User: A lone tryptophan sits among the tyrosines and charged side chains of a mostly helical site on the RsbT co-antagonist protein RsbRD N-terminal domain-containing protein, from a Gemmatimonadota bacterium.

Target: MREICEDLKAHSIEVLAEWERLVREEPWYSLPAEHRIDSLPEVVVGLVEASLCKPQDWDACRQKILAAAAHGQNRRERGIPEWMMFTEYHLLRRAIWTYLVSRWGASDKIVDAIMRIDTAITGATNASMWGYYRVEVEALGKWEEGMDRLIASSPLLGRAEQPPRGEREKS

Starting 74-residue minibinder: SKKPRVEKITYDDGTVRMRFKDFTEDEVEKFVDFLKSFFPNAIIDPPTRDGDEVTIIVIFPNGRKLIIEIKLKR

This is the structural model for those sequences.
Amino acid sequence: MREICEDLKAHSIEVLAEWERLVREEPWYSLPAEHRIDSLPEVVVGLVEASLCKPQDWDACRQKILAAAAHGQNRRERGIPEWMMFTEYHLLRRAIWTYLVSRWGASDKIVDAIMRIDTAITGATNASMWGYYRVEVEALGKWEEGMDRLIASSPLLGRAEQPPRGEREKS
Amino acid sequence: SKKPRVEKITYDDGTVRMRFKDFTEDEVEKFVDFLKSFFPNAIIDPPTRDGDEVTIIVIFPNGRKLIIEIKLKR
Repeated sequence: MREICEDLKAHSIEVLAEWERLVREEPWYSLPAEHRIDSLPEVVVGLVEASLCKPQDWDACRQKILAAAAHGQNRRERGIPEWMMFTEYHLLRRAIWTYLVSRWGASDKIVDAIMRIDTAITGATNASMWGYYRVEVEALGKWEEGMDRLIASSPLLGRAEQPPRGEREKS
Repeated sequence: SKKPRVEKITYDDGTVRMRFKDFTEDEVEKFVDFLKSFFPNAIIDPPTRDGDEVTIIVIFPNGRKLIIEIKLKR
């Protein structure tokens, strides 16, 4: 698991090159190249690191989700509708799978990595959904509560062992 | 310079009016789900539409209102 994740992070440029190939057919993909990539490198690194996250690393897991939330806000500011952002993450999933299969082949350890990274992509998609509405959610005074719920409901963190009451401090 | 994406007015009776813009119809429906999640004890009427504007009224248990007006994007 860790070996595959470190390789994926080291070659995130190749993943994003495949992602660029997949999204060039999308009608919304008219942004300048610099704006298209934007915060995606941080998102890829973050979701890979989140797939390795343990429950005791709660604050670190929160930080890894923030990149995807910021990305969602950035996309909204660029005029990308929410549903197109879901397509973006769908194609990122395909780009990651294409890379992993070509690099690691059909081995048993690649299956476990795919399953955990797929869960992390879902987490990043949810975080981008929150970030997409950040301005409105902040106007409601609900941003921190929403982020806390997102982290607490994360499948990557599991519910196998929850922290004792009082250790999940809110800001 | 451009208008802010969110405008907020608080009235003397505690009513809050907010104006959002650049939503699609699907995004309005998603945001209603967010409102229900954030305010589970509030009454949220179905959104009403007049042209390219949508109005959502949130009535809290204490009688206070939050009125959200959304300008749809083309």

How should I read the trials?

Reply: All structures and binding outcomes here are computed predictions, not assay measurements. Each trial modifies the best design so far and is compared with it. Swaps are always in the binder; residues numbered above 74 are the target's.

User: What does K8R+F20Y do? On the binder's strands, K8 grazes A139 and F20 rests against E136.

Reply: It is predicted to be very harmful, leaving no reliable binding pose. Both swaps are conservative, so space may be tight, though neither is tested alone.

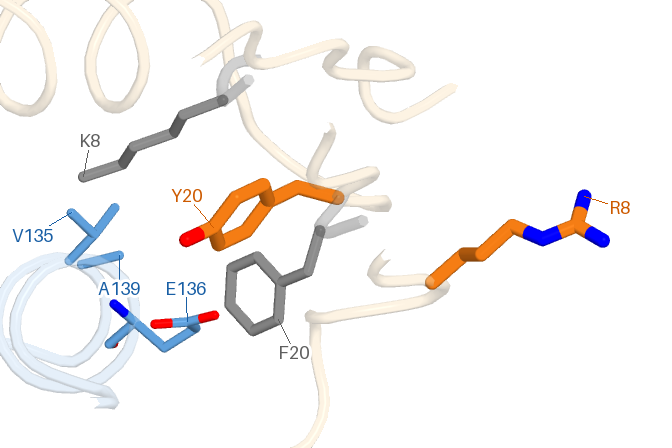
F20Y and K8R near V135, E136 and A139, with old side chains gray, new ones orange and target residues blue. Throughout, dashed lines are the polar contacts of just the one model drawn; the discussion ignores those that don't recur across predictions.

User: And F20N+E27R+S37N? In the first helix, E27 hydrogen-bonds to Y132 and the E82 backbone, and S37 to R149.

Reply: It scores far below the start, with no dependable placement. Arginine cannot accept hydrogen bonds as E27 can, which may contribute.

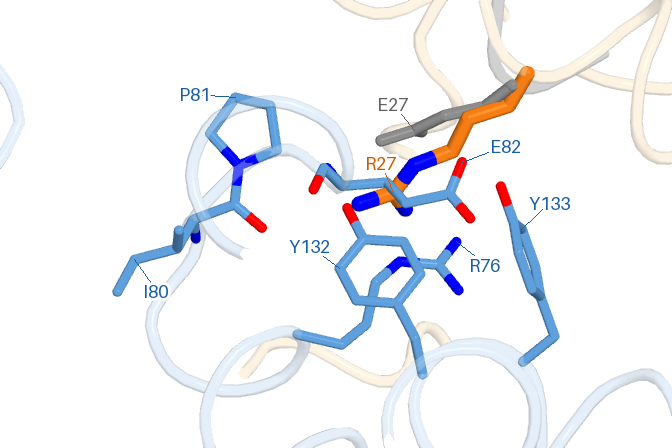
E27R near E82, Y132 and Y133.

User: What about R5Q+K30E+F38V? R5 forms a salt bridge with E136, K30 forms one with E82, and F38 lies against W130, V137 and K142.

Reply: The set is predicted to be strongly deleterious, and the pose becomes uncertain. Plausibly, it sacrifices the charge pairing while shrinking a hydrophobic anchor.

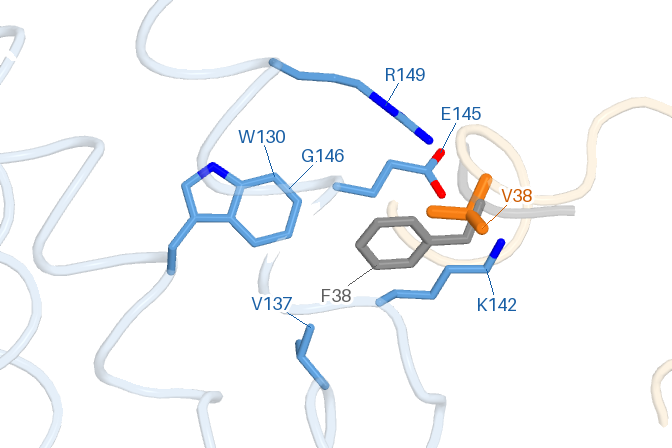
F38V near W130, V137 and K142.

User: S37A+F38Q changes the neighbors that meet R149 and W130. How does it fare?

Reply: It scores far below the start, without a trustworthy pose. Alanine lacks serine's hydroxyl, and polar glutamine probably suits W130 and V137 poorly.

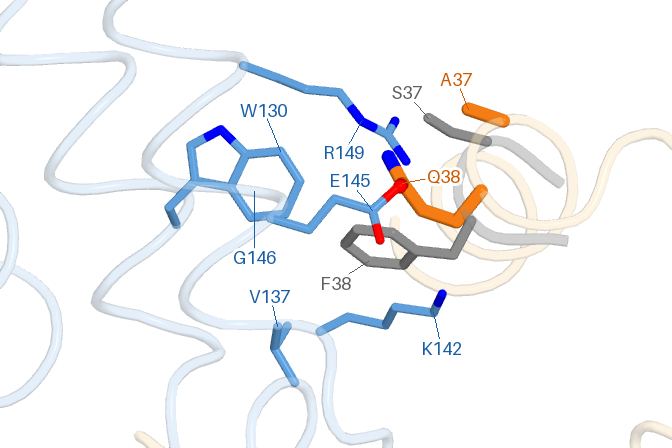
F38Q and S37A near W130, V137 and R149.

User: V6P+F20I? V6 touches V135 and E136, the latter shared with F20.

Reply: This is predicted to be very harmful, and no clear pose emerges. Proline removes a backbone hydrogen-bond donor and may distort the first strand.

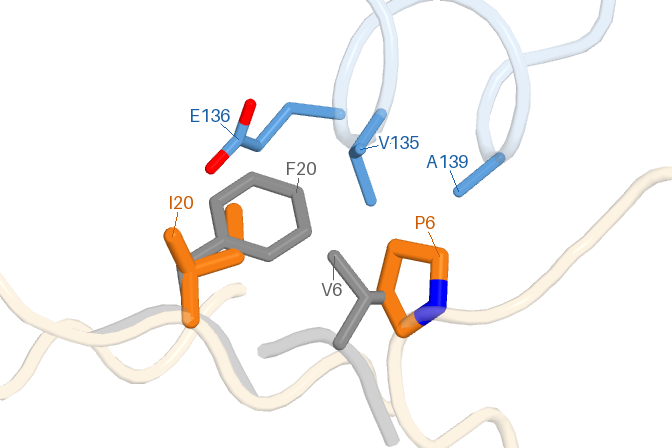
V6P and F20I near V135, E136 and A139.

User: How about F20Y+L35V+S37N? These positions contact E136, L140 and R149, respectively.

Reply: It scores far below the start and cannot be placed reliably. Valine is shorter and less helix-friendly than leucine, but any of these swaps could be responsible.

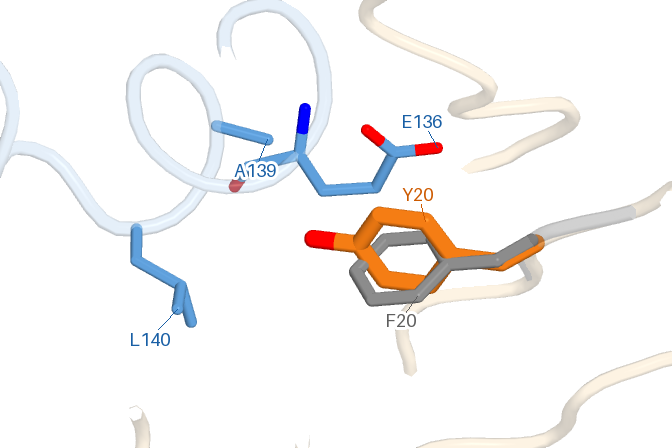
F20Y near E136, A139 and L140.

User: R5W+K30R+F39E alters the salt-bridging residues and F39, a loop residue against L140 and K142. What happens?

Reply: The prediction is strongly deleterious, with no settled pose. Tryptophan cannot replace R5's charge, and glutamate likely covers L140 poorly.

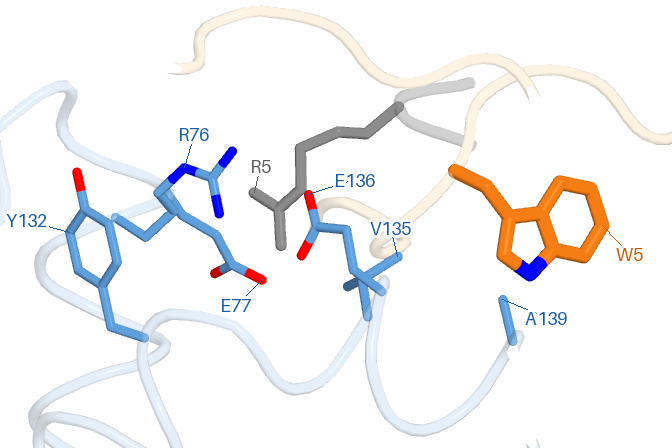
R5W near R76, V135 and E136.

User: And K8H+M18A+E27D? K8 skims A139, M18 covers A139 and L140, and E27 reaches E82 and Y132.

Reply: It scores far below the start, leaving the pose unresolved. Aspartate keeps the charge but may fall short, while alanine offers little hydrophobic surface.

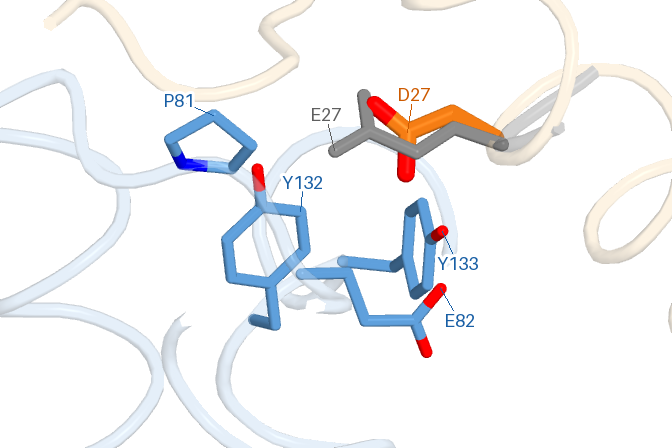
E27D near E82, Y132 and Y133.

User: What of F20I+F23L+S37E? Both rings touch E136, F23 also meets Y133, and S37 bonds to R149.

Reply: It is predicted to be very harmful, with no credible pose. Glutamate might pair with R149, but losing the flat rings could outweigh that.

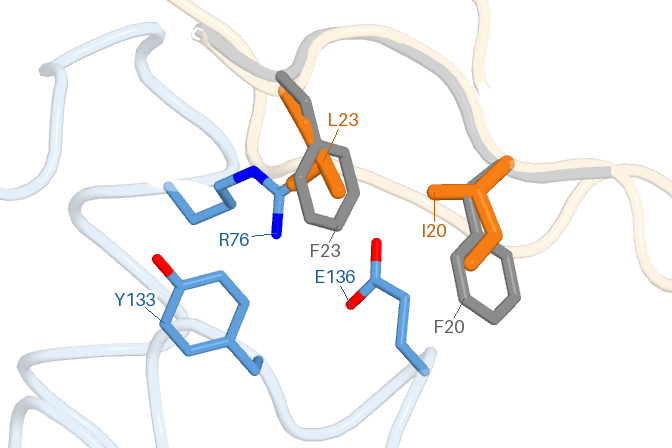
F23L and F20I near R76, Y133 and E136.

User: K21Q+F23E+K30I? K21 has a backbone hydrogen bond to R76, F23 touches Y133 and E136, and K30 pairs with E82.

Reply: This scores far below the start, and its placement is unreliable. E23 would bring negative charge beside E136, and I30 cannot hydrogen-bond to E82 through its side chain.

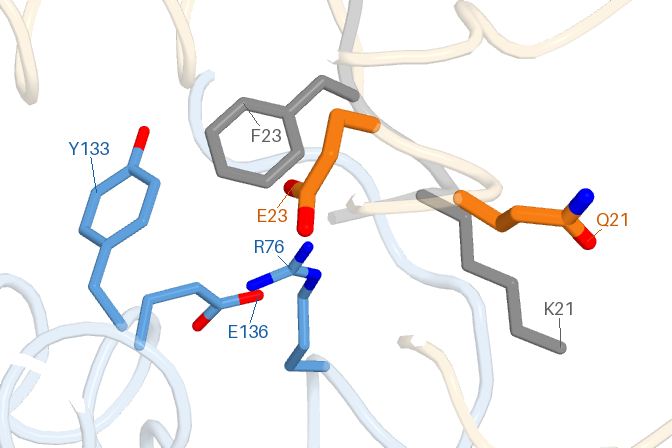
F23E and K21Q near R76, Y133 and E136.

User: What does F20Y+F34M do? F20 meets E136, and F34 leans on Y133.

Reply: It is predicted to be strongly deleterious, again without a dependable pose. Aromatic contact with Y133 may matter, but F20Y appears in other poorly scoring sets too.

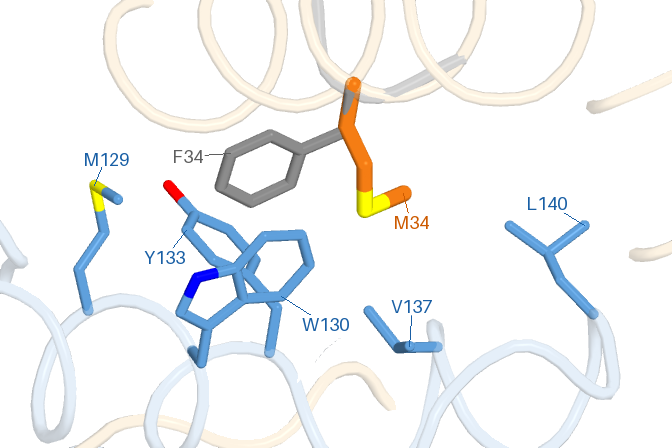
F34M near M129, W130, Y133 and V137.

User: And D22L+K30H? In its loop, D22 has a backbone hydrogen bond to R76, while K30 pairs with E82 and touches Y133.

Reply: It is predicted to be helpful and becomes the best design so far. L22 retains the backbone bond, which needs no particular side chain. H30 nestles against E82 and hydrogen-bonds to it. F23 gains contact with R76, and F38 with G146. Compact histidine may fit E82 well, though the swaps share the credit.

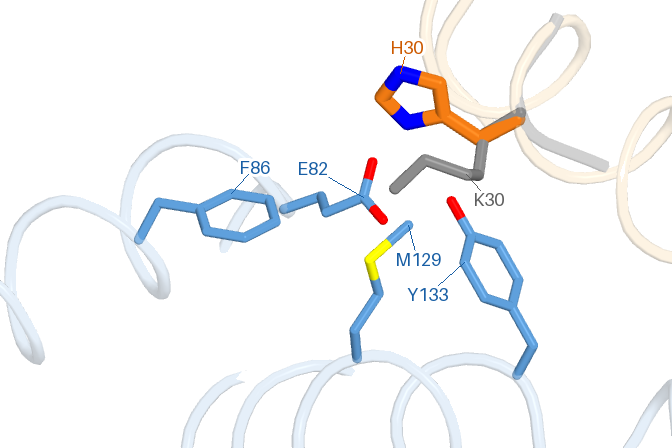
K30H near E82, M129 and Y133.

User: What about L35E+F38M? L35 touches L140, and F38 now meets W130, V137, K142, G146 and R149.

Reply: It scores far below the D22L+K30H design, with no reliable pose. Introducing charge beside L140 may be costly in this setting.

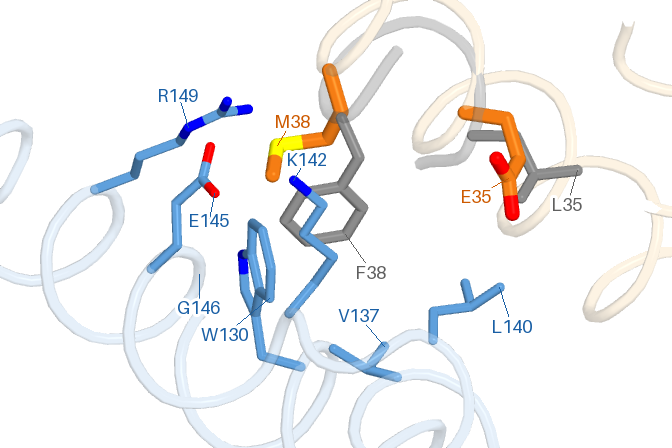
F38M and L35E near W130, V137, L140 and K142.

User: R5N+M18I+F20E? R5 bonds to E136 and the Y132 backbone, M18 covers A139 and L140, and F20 touches E136.

Reply: This is predicted to be very harmful, leaving the pose in doubt. Removing a positive charge and adding a negative one beside E136 probably causes repulsion.

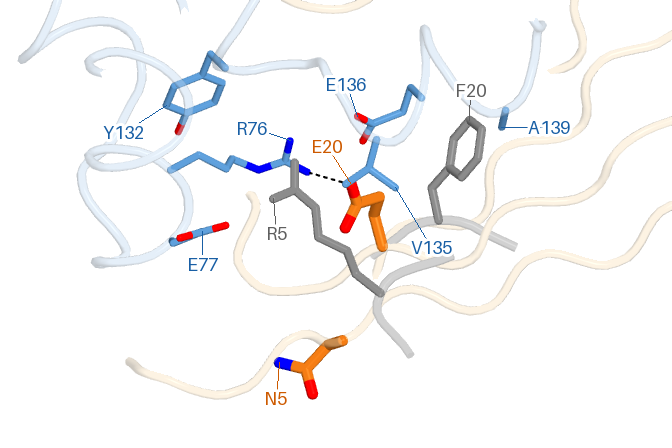
R5N and F20E near R76, V135 and E136.

User: How does L35E+F38M+L66N fare? L35 touches L140, F38 lies by W130, and L66, on the fifth strand, only brushes L140.

Reply: It is predicted to be beneficial and becomes the best design so far, retaining D22L+K30H. M38 contacts W130, V137, L140 and K142, with a backbone hydrogen bond to K142. E35 and N66 merely graze L140. K8 gains a bond to the A139 backbone and F34 reaches M129 and V137, while F23 loses R76 and E27 loses Y133.

Only L66N separates this from the previous L35E+F38M trial, so it makes the difference in this background. Its contacts do not explain why; perhaps it accommodates E35 within the binder.

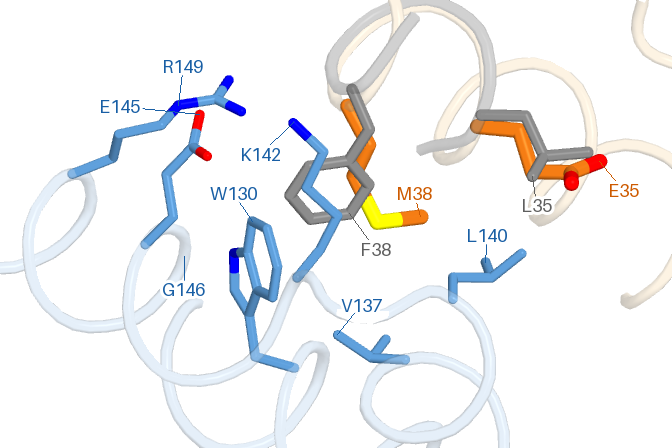
F38M and L35E near W130, V137, L140 and K142.

User: And F20L+H30E+M38F? F20 touches E136, H30 bonds to E82, and M38 spans W130 to K142.

Reply: It scores far below the best design so far, without a convincing pose. E30 would face E82's like charge, and F20 loses its ring, so restoring F38 cannot be singled out.

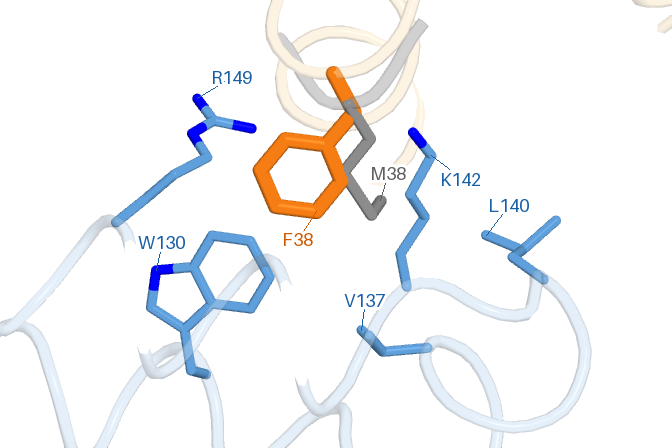
M38F near W130, V137, L140 and K142.

User: Which design is best overall, and what does this target want?

Reply: The best carries D22L+K30H+L35E+F38M+L66N. It scores above the start and has a confidently predicted interface.

Final sequence: SKKPRVEKITYDDGTVRMRFKLFTEDEVEHFVDFEKSMFPNAIIDPPTRDGDEVTIIVIFPNGRKNIIEIKLKR

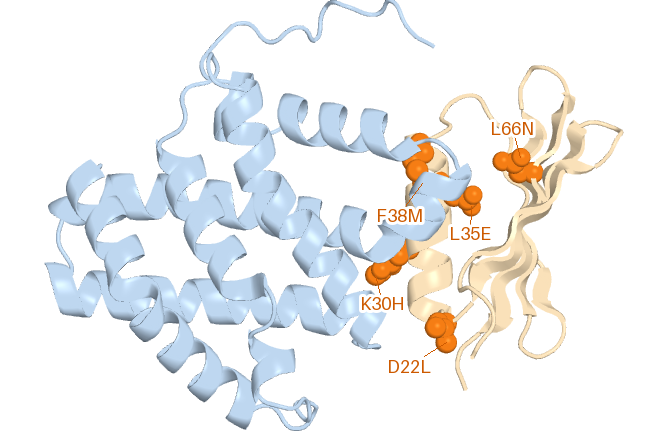
The final complex, with the target pale blue, the binder pale orange and changed side chains as orange spheres.

The predictions favor aromatic rings at F20, F23, F31, F34 and F39, along the face bearing Y133, E136, V137 and L140. Nonpolar V6 and M18 cover V135 and A139, and a sizable hydrophobic residue at 38 meets W130, with methionine favored alongside E35 and N66.

Around that patch, they favor positive R5 against E136, E27's reach to Y132 and E82, histidine at 30 for E82, and backbone bonds from 21 and 22 to R76 and from S37 to R149.

They disfavor acids facing E82 or E136, valine or glutamine at 38, and L35E+F38M without L66N. Every set replacing F20 scores far lower, so keeping it looks prudent. Because swaps come in groups, most of these single-position preferences remain inferences.